# Antibody Fv mutations against a Nitrospira HicB family antitoxin

The surface covered by the antibody comprised one face of a helix, the neighbouring strands and several loops, including the N-terminus. It belonged to a type II toxin-antitoxin system HicB family antitoxin from an unclassified Nitrospira. All structures and binding changes described here were computed, and none was observed in an experiment.

Target sequence: MNIMTLGNVQAQIVFDQDAELFRGEILGLTGSADCYGKTVDALKREFKKSLQIYLDECTRRAIAPYQ

Starting Fv: VH: QVQLPESGPRLVKPSETLSLTCSVSGESTSNEDFYWTWIRQHPGKGLEWIGNIDYDEFIIYSPSLKTRLTISIDTSKNQFYLRLNSATAADTAVYYCARLRFTDDPDVLKNPGVDVWGQGTTVTVSS VL: DIVMTQSPLSLPVTPGEPASISCRSSQSVLHSNGNNYLDWYLQKPGQSPQLLIYLASNRLSGVPDRFSGSGSGTYFTLKISRVEAEDVGVYYCMQRRVLPYTFGQGTKVEIK

This is the structural model for those sequences.
């Protein structure tokens, strides 16, 4: 299973052959977040976006974002 | 001319950490078009992609090495690094750093792939 | 993982004659955007690999036009129209459609 990281945050990458999509499941969160991309470069953008949305929501709700 | 010399110890003892540095010249590691890549070649065998990192510290690791592997980058020094923990004889190889251009844009000119390679450095894992 | 299988593994050639190397992938490397994510490299004796052909058929700037690539999906061919002495070495195909990126086992081209 391929692993991608952005800073200290890791995600598992799975390629869905039928959908021709990479799926990233972001790890180590108190909640959950995932991302999808047709290319690795698109997956990187969606990883950043999903993580930021998750972190903003945690800040708004005063929730610790990481386990 | 883009150059990617590899450096680091050539002999590593089993169970110790293999550490390599790639020093980039002629191109900035801050350029967002590129992934900075490690590839290795085992003795008498083919090539194996290890992983890559970009300016933003976005990293992808090969699944075969992911639990032992750390890739990092220092854009202020224009360098990127490989650390492979718990080395074994199977890690004996020529290690290359390389530049990968692979973008979301389908334009062929923006996707040449691994278009620049370092000269390679041989690392031997032995007692 | 996508397995890349090259043929032949050893290719003795006479200078001035054509050469052809094939690469077959266990899964399609054709993307829905129309690109085949298949590249060709040459590793000359004692040197690092160097890119020749990217996205199946595009010659990297500076690569002689005697090199050409073709194919789509799961079967690809690298051709050298007239082999020169400097073309000896090991040729590798590589796919980058799916992670992990994988290489073929190599085709050694040498002068007979």
């Amino acid at each position: 299973m391929n692993i991608m990281t952005l800073g200290n945050v890791q995600a598992q990458i799975v390629f869905d052959q039928d959908a021709e999509l990479f799926r990233g499941e972001i790890l180590g969160l108190t909640g959950s977040a995932d991302c999808y991309g047709k290319t690795v470069d698109a997956l990187k953008r969606e990883f950043k976006k999903s993580l930021q949305i998750y972190l903003d929501e945690c800040t708004r709700r005063a929730i610790a974002p990481y386990q | 001319q883009v150059q990617l010399p590899e450096s680091g110890p050539r002999l590593v003892k089993p169970s110790e950490t293999l550490s390599l540095t790639c020093s980039v010249s002629g191109e900035s590691t801050s350029n967002e078009d590129f992934y900075w890549t490690w590839i290795r070649q085992h003795p008498g065998k083919g090539l194996e992609w290890i992983g890559n990192i970009d300016y933003d510290e976005f990293i992808i690791y090969s699944p075969s090495l992911k639990t032992r592997l750390t890739i990092s980058i220092d854009t202020s020094k224009n360098q990127f690094y490989l650390r492979l923990n718990s080395a074994t004889a199977a890690d004996t190889a020529v290690y290359y750093c390389a530049r990968l251009r692979f973008t979301d844009d389908p334009d062929v000119l923006k996707n040449p792939g691994v278009d620049v390679w370092g000269q390679g450095t041989t690392v031997t894992v032995s007692s | 993982d996508i397995v890349m299988t090259q043929s032949p593994l050893s290719l003795p050639v006479t200078p001035g004659e054509p050469a052809s190397i094939s690469c077959r992938s266990s899964q399609s490397v054709l993307h829905s955007n129309g690109n085949n994510y298949l590249d060709w490299y040459l590793q000359k004796p004692g040197q690092s690999p160097q890119l020749l052909i990217y996205l199946a058929s595009n010659r990297l700037s500076g690569v002689p036009d005697r090199f050409s690539g073709s194919g789509s999906g799961t079967y690809f061919t690298l051709k050298i129209s007239r082999v020169e002495a400097e073309d000896v070495g090991v040729y590798y195909c590589m796919q980058r459609r799916v992670l992990p990126y994988t290489f073929g086992q190599g085709t050694k081209v040498e002068i007979k």

Residues were numbered sequentially along each chain, not by an antibody numbering scheme. Each mutant was built on the best design so far, called the template, and compared with it.

## 1. Heavy F58L

The heavy F58L mutation was predicted to hurt binding. It replaced an aromatic ring in CDR-H2 with a smaller, branched side chain. Neither the starting Fv nor the mutant could be placed reliably on the target, so no contacts explained the difference. The starting Fv remained the template.

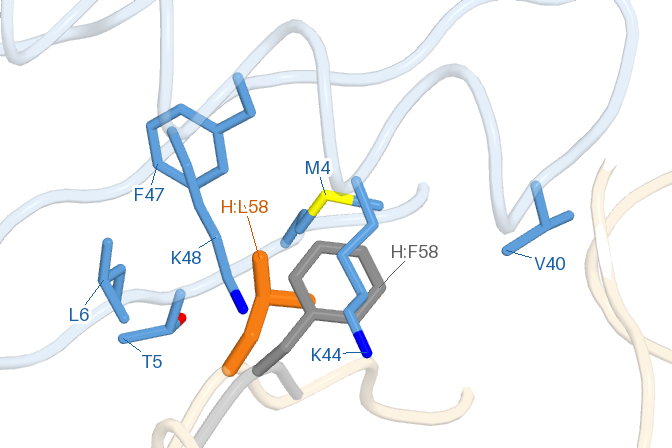
Heavy F58L, with the old side chain in gray, the new one in orange, and target residues including Met4, Lys44 and Phe47 in blue. Dashes in these pictures mark polar contacts in a single prediction; the text goes by what most predictions agree on, which may be fewer bonds.

## 2. Heavy F58W, heavy I60V and light H31D

Following heavy F58W, heavy I60V and light H31D, predicted binding was greatly enhanced, and this mutant became the template. The Fv now took up a well-defined position on the target. In CDR-H2, heavy Trp58 lay against target Met4, Lys44 and Phe47, while heavy Val60 also met Met4. Light Asp31, in CDR-L1, only grazed target Glu20 and Thr39.

A broad indole ring plausibly suited a patch made of methionine, phenylalanine and the hydrocarbon stem of a lysine. Because the mutations arrived together, however, this comparison could not assign the gain to any one of them.

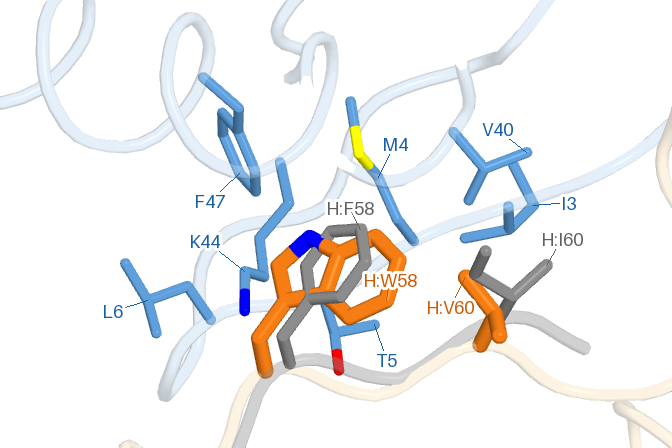
Heavy F58W and I60V with nearby target residues, including Met4, Val40, Lys44 and Phe47.

## 3. Heavy D56E

The heavy D56E mutant was built from the new template and was predicted to be the weaker binder. Heavy Asp56, in CDR-H2, had both rested against target Lys48 and formed a salt bridge with it. Glutamate kept the salt bridge but lost the packing, perhaps because its extra methylene fitted the spacing less well. Heavy Val60 also left target Met4, while heavy Tyr61 gained a backbone hydrogen bond with target Ile3. Aspartate was retained.

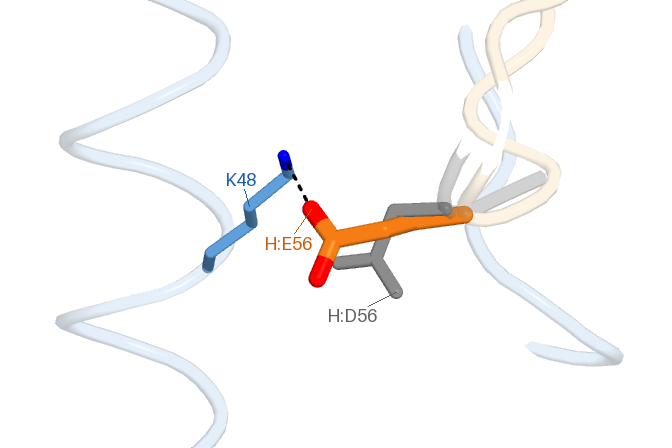
Heavy D56E beside target Lys48.

## 4. Light V98T

In the light V98T mutant, the modelled interaction with the target was strengthened. This CDR-L3 residue sat against target Phe15 both before and after. Threonine has nearly the shape of valine, with a hydroxyl in place of one methyl group, and the unchanged contacts did not explain its advantage. The mutation was carried forward.

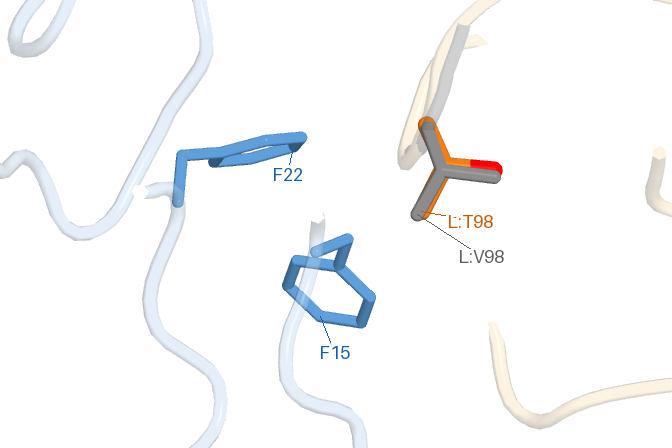
Light V98T near target Phe15 and Phe22.

## 5. Light T98M

The light T98M mutant showed improved predicted binding and became the template. Where light Thr98 had reached only target Phe15, methionine lay against both Phe15 and Phe22. Its long, flexible, sulfur-containing side chain tends to pair well with aromatic rings, so fuller coverage of this patch was a likely reason for the gain.

Elsewhere, heavy Asp104 gained a backbone hydrogen bond to target Asp41. Hydrogen bonds were lost between heavy Lys66 and target Met1, and between light Ser32 and target Glu20.

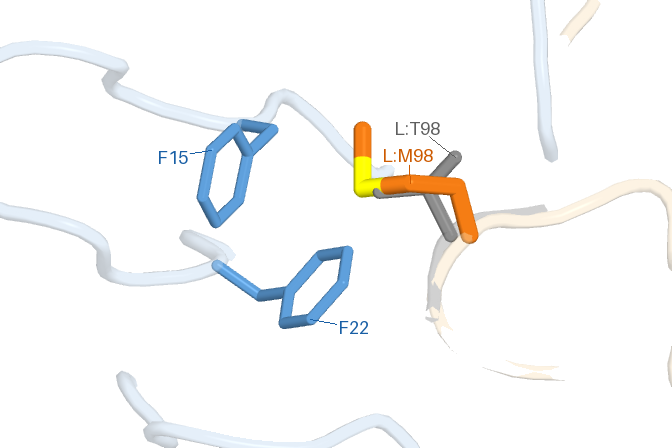
Light T98M near target Phe15 and Phe22.

## 6. Light L99F

Under light L99F, computed affinity fell sharply. Light Leu99, in CDR-L3, had made a backbone hydrogen bond to target Asn2 and nestled against Asn2 and Val40. Phenylalanine kept these contacts and also reached target Ile13 and Phe22.

The heavy chain's contacts shifted, however. Heavy Asp54 lost its salt bridge with target Lys48, heavy Phe102 left target Asp41, and heavy Val60 moved from target Met4 to Ile13. New contacts from heavy Tyr61 to target Ile3 and Thr5 did not make up the difference. The larger ring may have wedged the target out of its preferred position, and leucine was kept.

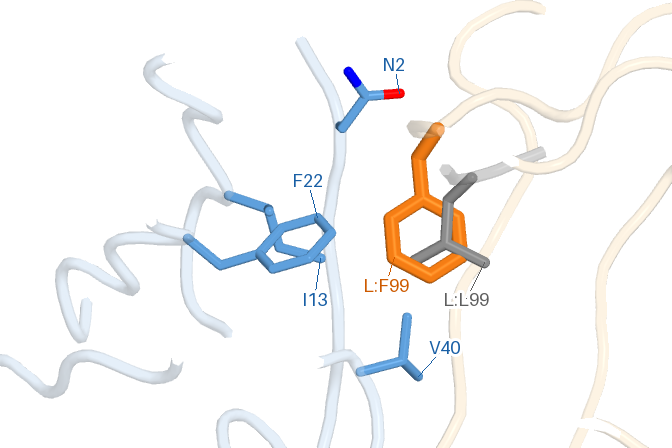
Light L99F among target Asn2, Ile13, Phe22 and Val40.

## 7. Heavy F102E, light M98V and light L99F

Together, heavy F102E, light M98V and light L99F were predicted to hurt binding severely. In CDR-H3, heavy Phe102 had leaned on target Asp41, whereas glutamate hardly met it and brought a like charge nearby. Light Val98 kept target Phe15 but gave up Phe22, which light Phe99 now touched.

Light Arg97 also lost its hydrogen bond to the backbone of target Lys38, although new contacts appeared with target Ile3, Glu20 and Thr39. Each mutation had a plausible cost, but their shares could not be separated. None was kept.

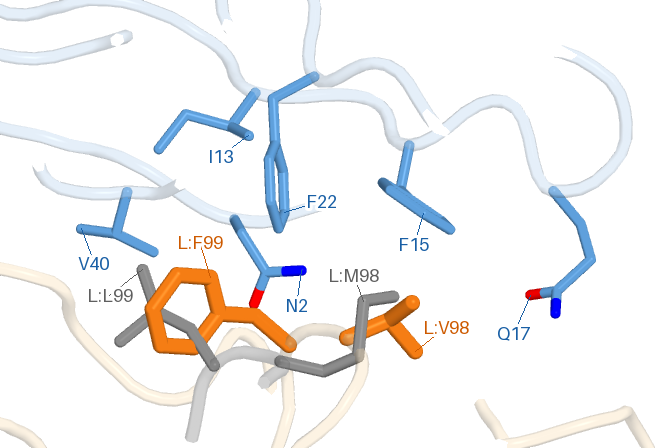
Light L99F and M98V with target residues including Asn2, Phe15, Phe22 and Val40.

## 8. Light N35K

Following light N35K, predicted binding was greatly reduced. Light Asn35, in CDR-L1, had made no consistent contact with the target, yet the lysine mutant could no longer be placed with confidence. Direct contacts offered no explanation, though a longer, charged side chain might have disturbed the neighbouring loops. The template was unchanged.

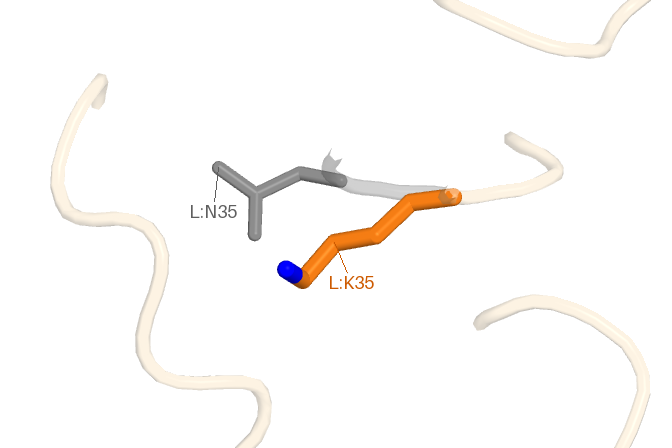
Light N35K, with no target residue close enough to be drawn.

## 9. Heavy D56E

Heavy D56E was built again, now on the template carrying light Met98, and was computed to be the weaker binder. This time glutamate preserved both the packing and the salt bridge with target Lys48, so the contacts did not account for the loss. The packing lost in mutant 3 was therefore unlikely to be the whole explanation. The shorter acid was preferred in both backgrounds and stayed.

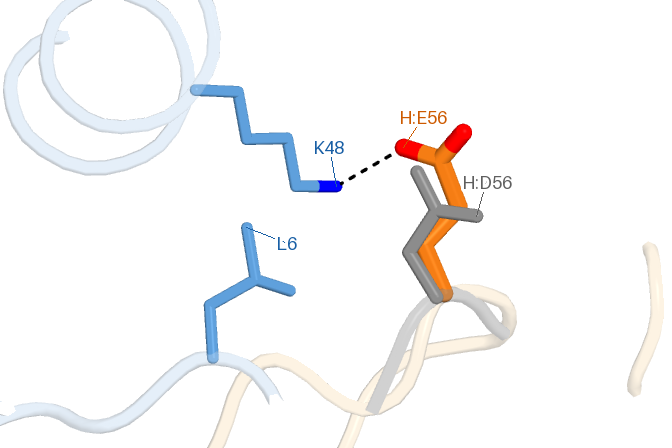
Heavy D56E with target Leu6 and Lys48.

## 10. Heavy F102E

In the heavy F102E mutant, the predicted interaction was greatly weakened. The ring's contact with target Asp41 gave way to a glutamate that merely brushed target Val40 and Asp41. Lost packing and repulsion between neighbouring carboxylates were both reasonable explanations.

Further away, heavy Val60 lost target Met4 and light Met98 lost target Phe22, while the heavy chain picked up contacts with target Asn2, Ile3 and Leu6. This component of mutant 7 was thus unfavorable on its own, and phenylalanine was retained.

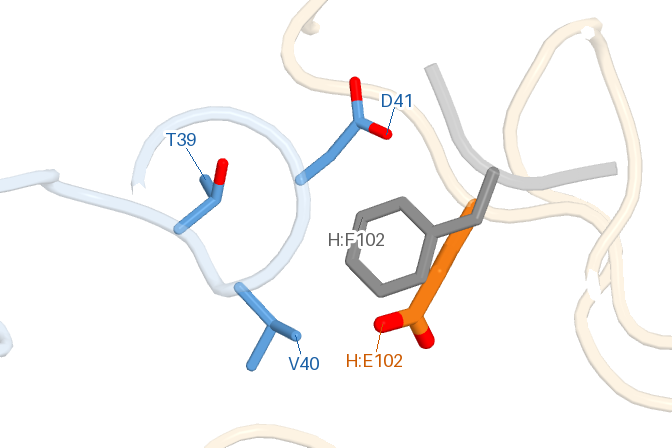
Heavy F102E near target Thr39, Val40 and Asp41.

## 11. Light V29L

The light V29L mutant showed much poorer predicted binding and was dropped. Neither side chain at this CDR-L1 position engaged the target consistently. Even so, light Met98 lost target Phe22 and heavy Asp104 lost its backbone hydrogen bond to target Asp41, while contacts formed with target Met1, Asn2 and Glu20. The effect was presumably indirect, with the larger leucine altering how the light-chain loops sat together.

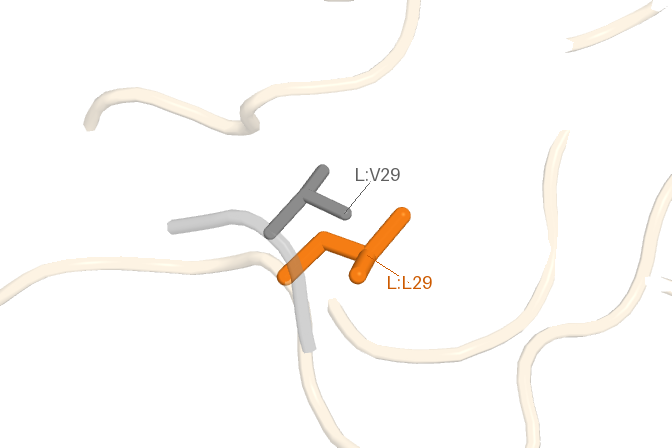
Light V29L, with no target residue near enough to appear.

## 12. Light R97K

Under light R97K, predicted affinity dropped steeply. Light Arg97, in CDR-L3, had lain against target Phe15 and hydrogen-bonded to the backbone of target Lys38. Lysine lost that bond and only skimmed target Phe15 and Phe22. Positive charge alone seemed insufficient: arginine's flat guanidinium group can stack on a ring while donating hydrogen bonds, a combination that lysine reproduces poorly. Arginine stayed.

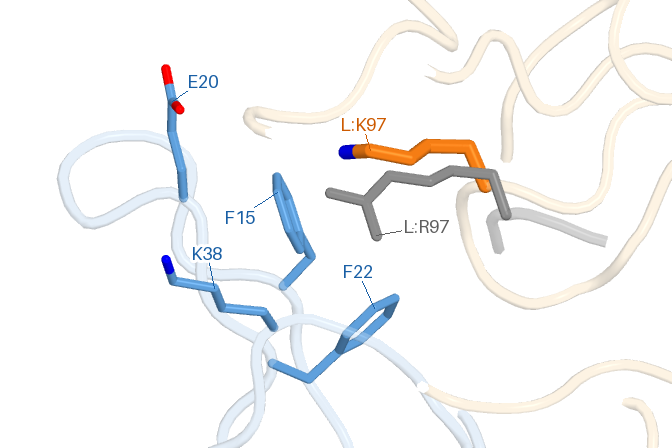
Light R97K with target Phe15, Glu20, Phe22 and Lys38.

## 13. Heavy E57Y

The heavy E57Y mutation was predicted to hurt binding badly. Heavy Glu57, in CDR-H2, had made only glancing contact with target Thr5, Leu6 and Gly7. With tyrosine there, a hydrogen bond formed between its backbone and that of target Gly7, and heavy Pro63 met target Asn2, but heavy Phe102 left target Asp41. This suggested an unfavorable shift away from the helix, although removing an acid facing a lysine-bearing surface could also have mattered. The mutation was not kept.

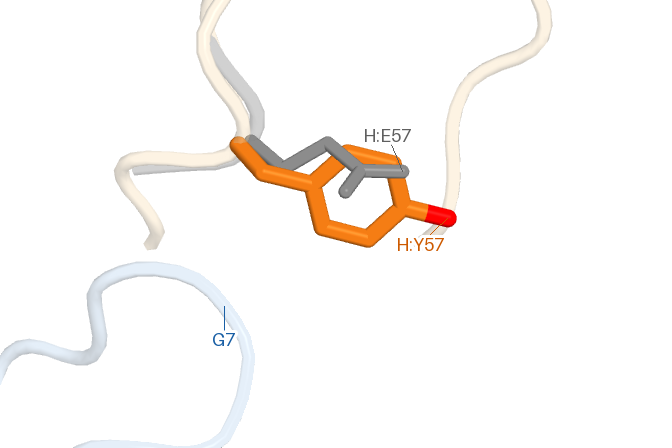
Heavy E57Y beside target Gly7.

## 14. Heavy D56E, heavy F102N and light D31H

Following heavy D56E, heavy F102N and light D31H, computed binding was greatly reduced, and the Fv no longer had a dependable placement. The mutations lengthened the acid paired with target Lys48, removed the ring on target Asp41 and restored the original histidine near target Glu20 and Thr39. Only heavy D56E had been tested alone, so the size of the loss could not be traced to one mutation. The template was retained.

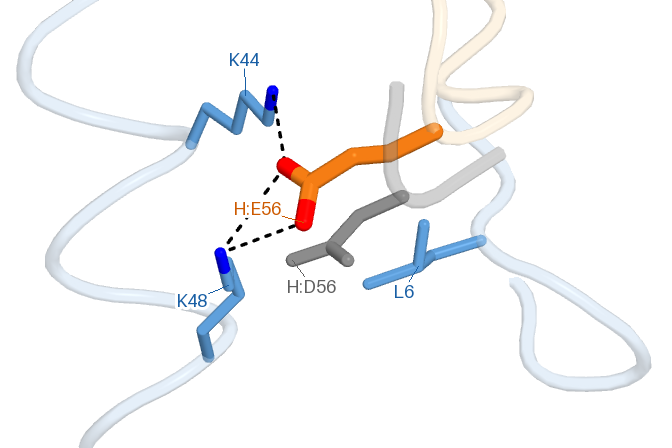
Heavy D56E with target Leu6, Lys44 and Lys48.

## 15. Heavy W58F

The heavy W58F mutant restored the starting residue and was predicted to be by far the weaker binder. Tryptophan had covered target Met4, Val40, Lys44 and Phe47, whereas the smaller phenylalanine missed Val40. Heavy Val60 also lost target Met4, and target Asp41 lost its packing with heavy Phe102 and its hydrogen bond with heavy Asp104. A salt bridge from light Arg97 to target Glu20 and a backbone bond from heavy Tyr61 to target Ile3 did not compensate.

This reversion isolated heavy Trp58 as important in this template, probably because its larger ring bridged strand and helix more fully. Tryptophan was kept.

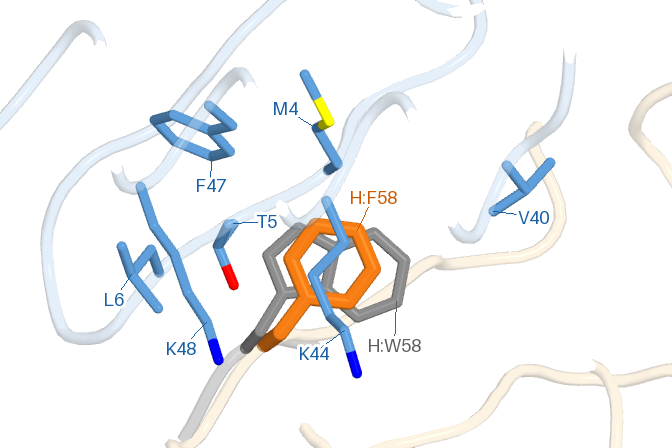
Heavy W58F with target residues including Met4, Val40, Lys44 and Phe47.

## Final design

The best design was mutant 5, which carried heavy F58W, heavy I60V, light H31D and light V98M relative to the start. It was predicted to bind far better than the starting Fv, with a confidently modelled interface.

Final Fv: VH: QVQLPESGPRLVKPSETLSLTCSVSGESTSNEDFYWTWIRQHPGKGLEWIGNIDYDEWIVYSPSLKTRLTISIDTSKNQFYLRLNSATAADTAVYYCARLRFTDDPDVLKNPGVDVWGQGTTVTVSS VL: DIVMTQSPLSLPVTPGEPASISCRSSQSVLDSNGNNYLDWYLQKPGQSPQLLIYLASNRLSGVPDRFSGSGSGTYFTLKISRVEAEDVGVYYCMQRRMLPYTFGQGTKVEIK

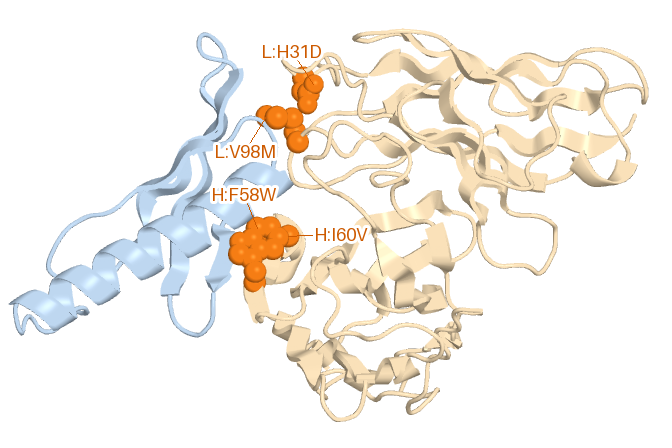
The final complex, with the target in pale blue, the Fv in pale orange and side chains that differ from the start as orange spheres.

## What the predictions favored

The predictions favored well-fitted nonpolar side chains on two target patches. Around target Met4, Val40 and Phe47, tryptophan was preferred at heavy 58, with heavy Val60 alongside. On target Phe15 and Phe22, methionine did best at light 98, flanked by arginine at light 97 and leucine at light 99. Backbone hydrogen bonds from heavy Ile59 to target Thr5 and from light Leu99 to target Asn2 held the N-terminal segment.

Along the helix, the favored design matched charges. The short acids heavy Asp54 and Asp56 paired with target Lys48, heavy Asp54 also with target Lys44, and heavy Asp104 with target Arg45. Heavy Tyr35 hydrogen-bonded to target Asp41 and Lys44, and the uncharged ring of heavy Phe102 covered target Asp41.

The predictions disfavored smaller residues at heavy 58, glutamate at heavy 56 or 102, lysine at light 97, and the aromatic replacements tried at light 99 and heavy 57. Light Val29 and Asn35 were better left alone despite lacking stable target contacts. Added contacts at the target's N-terminal segment did not pay when the hold on the helix or the nonpolar patches loosened.